Researcher: A phenylalanine sits among the hydrophobic and charged side chains of this site, on the co-chaperone DjlA N-terminal domain-containing protein from Betaproteobacteria. The binder is a 63-residue helical miniprotein.

Target: MLKKLVALLAGEVHAEGIETGPFERRQIAVAALLLEAMYVDHRASDAEHAAVIRLLREHFHLPEQMAQELVAVAEERFAEVLDDWEFAEAVRSGFDPEERQEVLAMLWEVAYVDGDLARLEDRLINRLTEQLELTSEAADAARAEAVARVDLLRDSARAGE

Starting binder: HLSPEERHRREVMRKIALKMARLWTEFYPELLAEGGGSPDAIEFGEEILANIAAALAEAARLQ

Predicted starting complex, target first:
Amino acid sequence: MLKKLVALLAGEVHAEGIETGPFERRQIAVAALLLEAMYVDHRASDAEHAAVIRLLREHFHLPEQMAQELVAVAEERFAEVLDDWEFAEAVRSGFDPEERQEVLAMLWEVAYVDGDLARLEDRLINRLTEQLELTSEAADAARAEAVARVDLLRDSARAGE
Amino acid sequence: HLSPEERHRREVMRKIALKMARLWTEFYPELLAEGGGSPDAIEFGEEILANIAAALAEAARLQ
Repeated sequence: MLKKLVALLAGEVHAEGIETGPFERRQIAVAALLLEAMYVDHRASDAEHAAVIRLLREHFHLPEQMAQELVAVAEERFAEVLDDWEFAEAVRSGFDPEERQEVLAMLWEVAYVDGDLARLEDRLINRLTEQLELTSEAADAARAEAVARVDLLRDSARAGE
Repeated sequence: HLSPEERHRREVMRKIALKMARLWTEFYPELLAEGGGSPDAIEFGEEILANIAAALAEAARLQ
């Protein structure tokens, strides 16, 4: 029994059968981290999902359909990987510090899109900040940028009503 | 009768729910180490347990 369980877990850890399509490992990793931030509050909202798509479109300069496909690939990869450190490591090694700060800002923006920061989202994103090897100054800047962006988007929506 | 694509999507979402329950379970010992029984720590612990229960219920629903 134990040997069969270990073999099953080892097989799932590899995730070798998952097609990435045209996407780079670091793109999939960014998408997977954004999905993790969205799911950590348990009740992923349509607003959070729309924010993930928008951020991927803007950051990677993707057409909407390609961003949706990236999310689908990332969901499958996220579901198959046991530990999230693989995604954080791919972002850490795949981007320079300024780009990693931008990724962290995207994570905070997803967390703030509904107006309230859940305590679990705060804990998760601070854990990811360490894994991305960012300074506390860079992390504070990323959070402040995300709050400012969400406030601007919210103010624009109210003005259009 | 679900299509093969719908069955696959449900399985992906089920695995995500189980993974999130595991992640929240990892947070609980950290809370115990920090909190010292404060009202904030107790409330956060209750939130974690509620999220774990909800994720397990979702995983069962998606089977």

Modeller: The structures and binding effects are all computed, not measured, and may be mistaken.

Researcher: What does W24→Y do, in the binder's first helix?

Modeller: Predicted affinity increases, and this mutant becomes the running best. Tryptophan hydrogen-bonds to the target's V40 backbone and rests against V40, H42 and L120. Tyrosine gives up H42 but adds a hydrogen bond to the target's Y39 backbone. Binder E47 also gains contacts with target R119 and L120, while binder V12 and I48 lose some packing. A smaller ring with a hydroxyl may suit this stretch of backbone better.

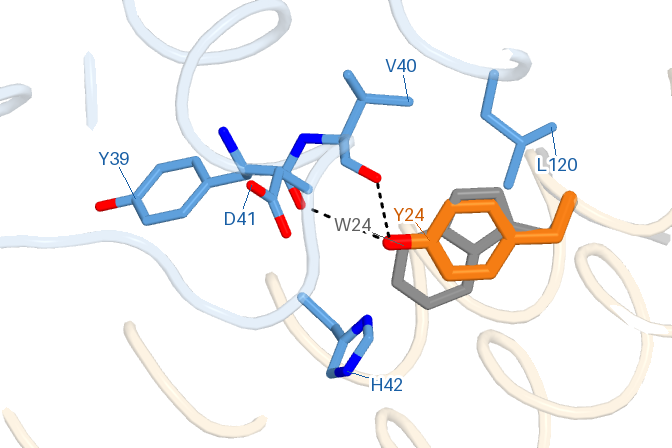
W24→Y, with the old side chain gray, the new one orange, and target Y39, V40, D41, H42 and L120 blue. In every panel, a dashed line is a polar contact in that particular model; the description keeps to bonds found in a majority of the models.

Researcher: With Y24 kept, what about A60→E in the second helix?

Modeller: Predicted affinity is essentially unchanged. Neither side chain has a lasting contact with the target, though the salt bridge from binder K15 to target E80 disappears.

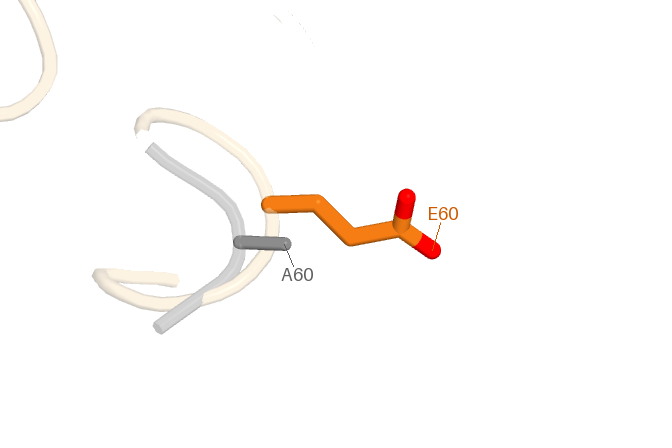
A60→E, with no target residue near enough to show.

Researcher: And reversing a charge on that helix, with E46→R?

Modeller: The mutant is predicted to bind about as well. Neither residue engages the target, which probably explains why either charge serves.

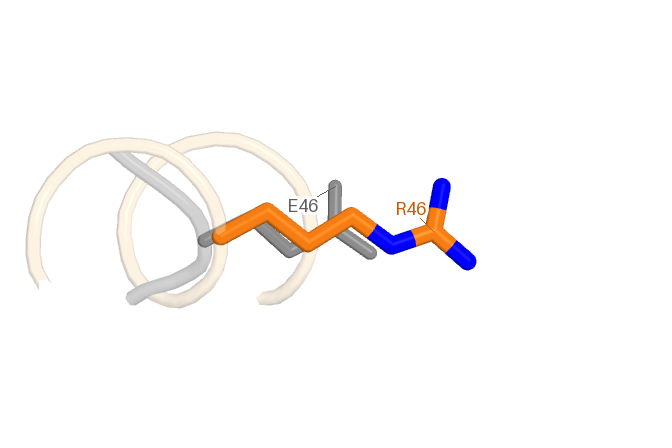
E46→R, with no target residue within drawing range.

Researcher: Next door, E47→M?

Modeller: Predicted affinity holds level. Methionine loses glutamate's hydrogen bonds to the backbone of target R119 and L120, but still lies against both residues. Those bonds appear dispensable.

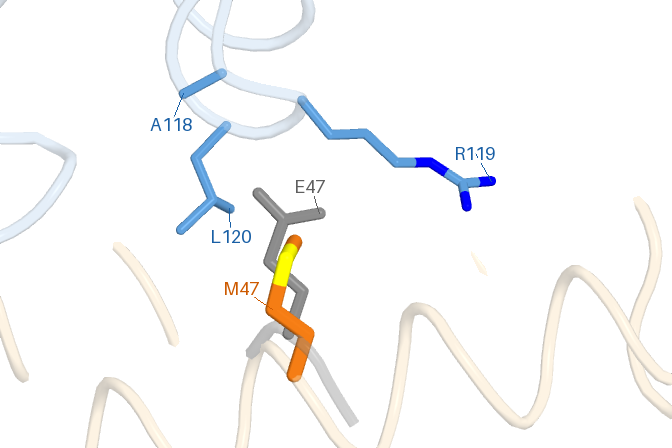
E47→M beside target A118, R119 and L120.

Researcher: What about E30→M, in the first helix?

Modeller: It makes little difference to predicted binding. The salt bridge to target R123 goes, and methionine finds no stable partner. An exposed ion pair may be worth little because water competes for both charges.

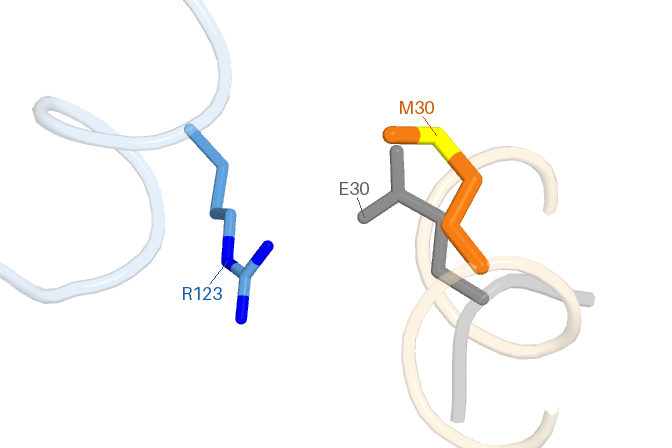
E30→M near target R123.

Researcher: How does E43→R fare, in the second helix?

Modeller: Predicted affinity stays about the same. A salt bridge to target R119 becomes a glancing contact, and binder E47 also loses its hold on that arginine. Like charges might be expected to hurt, and the contacts don't explain the tolerance.

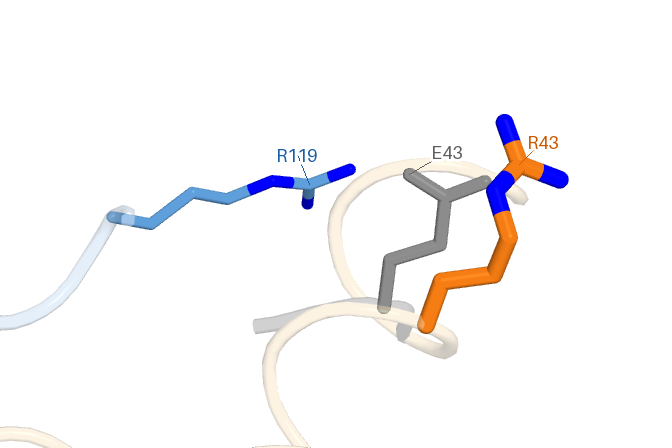
E43→R near target R119.

Researcher: Back on the first helix, R22→Y?

Modeller: No real change in affinity is predicted. Both side chains only graze target L82, so the ring gains no useful surface.

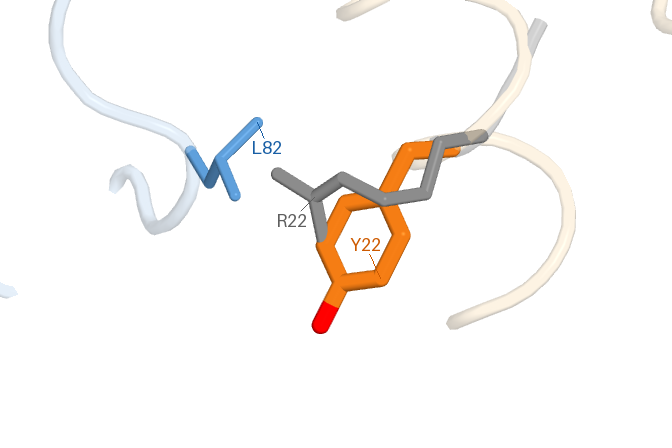
R22→Y beside target L82.

Researcher: And V12→I, earlier in that helix?

Modeller: It is predicted to bind much like the running best. Valine touches target E75, while the larger isoleucine also reaches E76 and A79. Extra hydrocarbon may earn little on such an acidic patch.

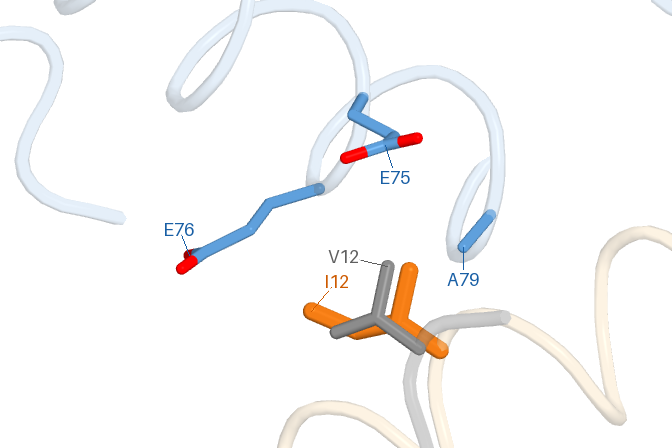
V12→I with target E75, E76 and A79.

Researcher: What happens with M20→W, midway along the helix?

Modeller: Predicted affinity decreases sharply. Methionine nestles against target Y39, V40 and F78, whereas the mutant cannot be placed reliably on the target, so its contacts are unknown. A rigid double ring probably cannot fit where the flexible chain does.

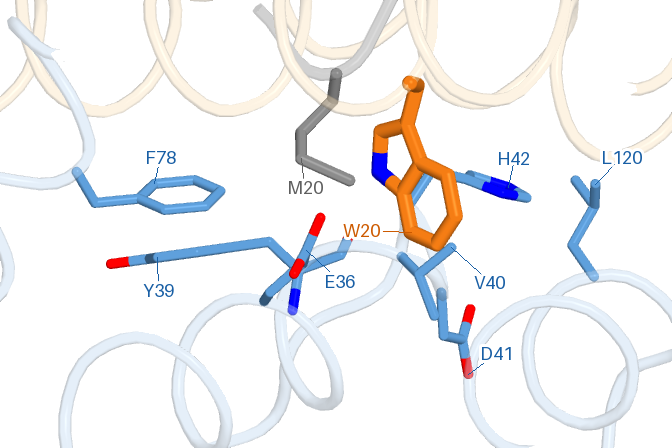
M20→W overlaid on the earlier design's pose, with target residues including Y39, V40 and F78.

Researcher: And its neighbour, K19→W?

Modeller: This mutant is predicted to bind far worse. Lysine lies along target F78 and hydrogen-bonds to the backbone of F78 and V81. With tryptophan, no dependable arrangement of the complex emerges. This swap alone cannot separate lost bonds from added bulk.

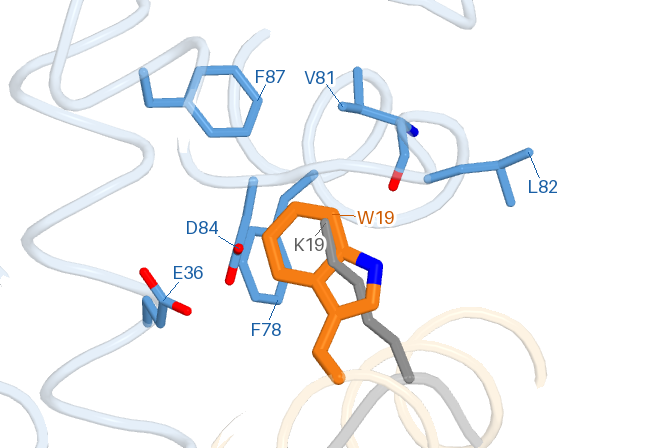
K19→W overlaid on the earlier design's pose, with target residues including F78, V81, L82 and D84.

Researcher: What does A54→I do in the second helix?

Modeller: Predicted affinity hardly moves. Both residues touch H42 in a target loop, and the larger one finds no new partner. The running best still carries only W24→Y.

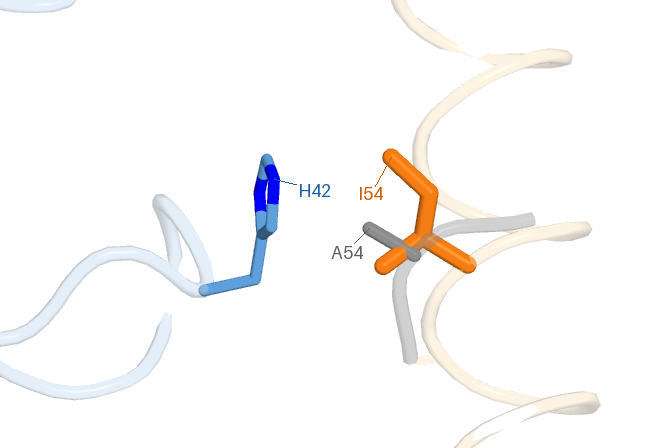
A54→I beside target H42.

Researcher: How about P29→E, late in the first helix?

Modeller: Predicted affinity increases greatly, making this the new running best. Neither residue holds a contact with the target. Elsewhere, binder E47 trades a backbone hydrogen bond for a salt bridge with target R119, and binder M20 and L23 lose contact with target V40 and E36, respectively. These shifts don't readily explain so large a gain. Proline lacks the backbone amide hydrogen that helices use, so replacing it may let the helix settle differently. The added negative charge might also suit the target's arginines.

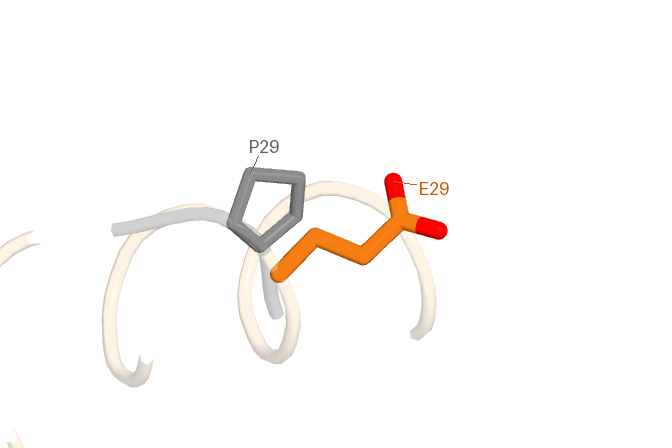
P29→E, with no target residue close enough to appear.

Researcher: With Y24 and E29 in the binder, what does K19→G do?

Modeller: Predicted binding is about the same. Glycine loses the contacts with target F78 and V81, while binder L23 regains target E36. Lysine's bonds thus look optional, at least in this background, which points to bulk as the likely trouble with tryptophan.

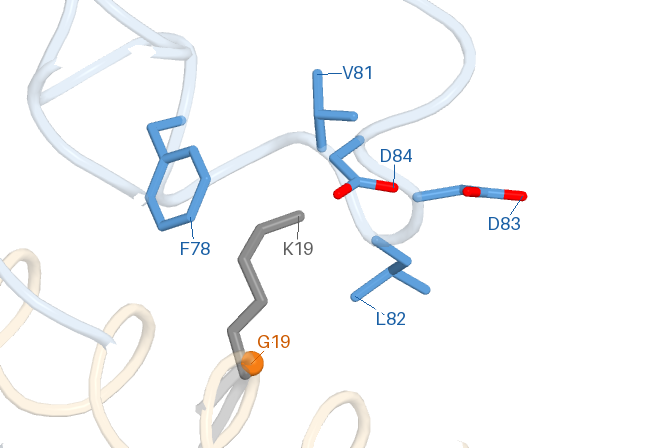
K19→G with target F78, V81, L82, D83 and D84.

Researcher: And F27→V, also in the first helix?

Modeller: The mutant is predicted to bind worse. Phenylalanine spans target L120, R123 and L124, but valine reaches only L124. Binder E43 and E47 also lose their salt bridges to target R119. Added packing by binder M20 and L23 apparently cannot replace the ring's broad hydrophobic cover.

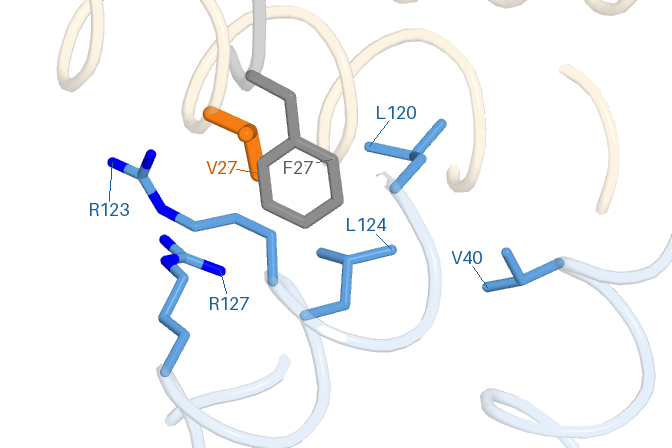
F27→V with target V40, L120, R123, L124 and R127.

Researcher: What does A60→E do on this running best?

Modeller: Again, predicted affinity is effectively unaltered. This second-helix position stays out of the interface with either residue.

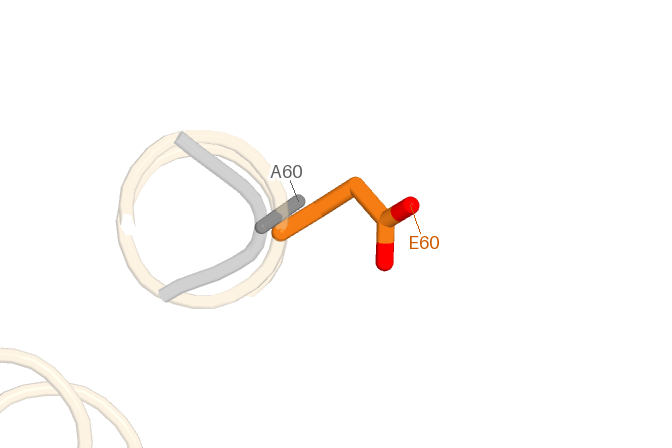
A60→E, without any target residue close enough to draw.

Researcher: What about keeping the charge, with R22→K?

Modeller: It is predicted to bind comparably. In this background, arginine hydrogen-bonds to the backbone of target L82, which the shorter lysine merely brushes. That bond seems to contribute little.

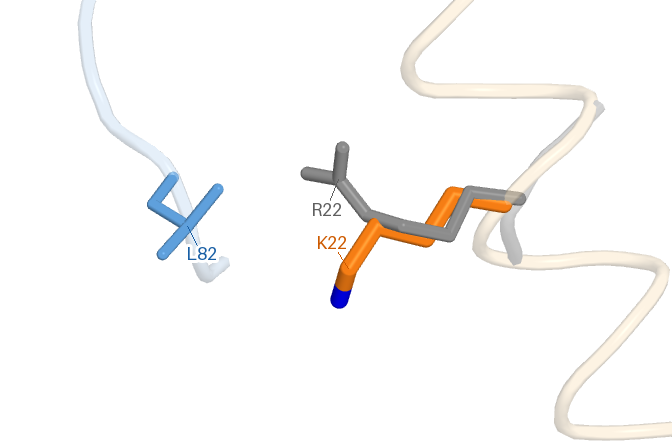
R22→K beside target L82.

Researcher: And I16→V, in the first helix?

Modeller: Predicted affinity remains similar. Valine loses target E75 but keeps Y39, F78 and A79, and those hydrophobic contacts are plausibly enough.

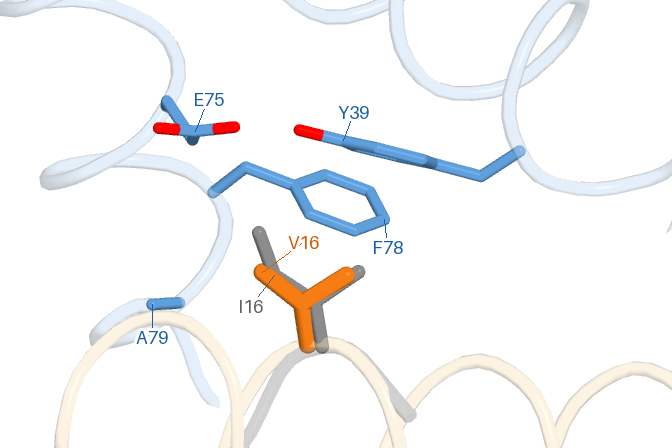
I16→V with target Y39, E75, F78 and A79.

Researcher: How does the charge reversal E30→R turn out?

Modeller: There is no appreciable shift in predicted affinity. Glutamate pairs with target R123, and arginine pairs with target E130 instead. Since methionine is tolerated here too, neither salt bridge looks necessary.

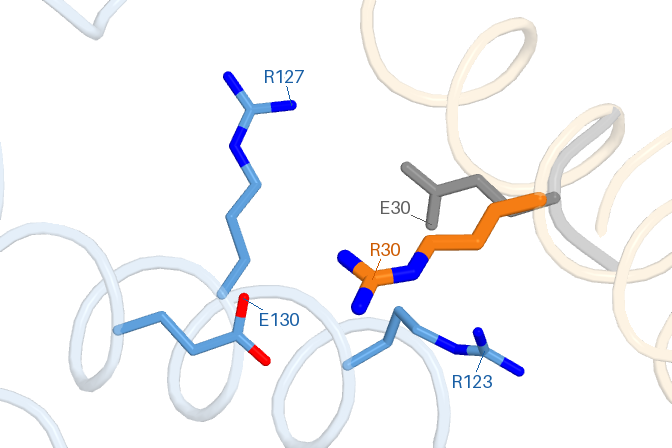
E30→R with target R123, R127 and E130.

Researcher: Which design is best overall?

Modeller: The one carrying W24→Y/P29→E, which is predicted to bind far better than the start and has a confidently modelled interface.

Its sequence: HLSPEERHRREVMRKIALKMARLYTEFYEELLAEGGGSPDAIEFGEEILANIAAALAEAARLQ

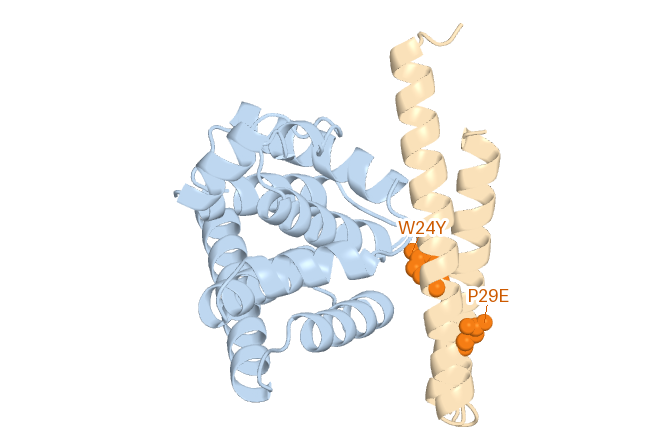
The whole final complex, with the target pale blue, the binder pale orange, and the W24→Y/P29→E side chains as orange spheres.

Researcher: So what does this target want from a binder?

Modeller: The predictions favor a hydrophobic helical face with carefully sized side chains. Binder M13, I16 and M20 cover the target patch around Y39 and F78, with isoleucine or valine serving at 16 and flexible methionine preferred over tryptophan at 20. At binder 24 they favor tyrosine, bonding to the target's V40 backbone, and at 27 a large ring across target L120 and L124. Binder F44 adds cover over target L120 from the second helix. At binder 29, glutamate is strongly favored over proline despite making no direct contact.

Around that core, binder glutamates meet target R119, R123 and R127, although the salt bridges swapped out singly appear expendable. Enlarging binder 12 or 54 to isoleucine brings no predicted gain. The predictions favor avoiding tryptophan at binder 19 or 20, a side chain as small as valine at 27, and proline at 29.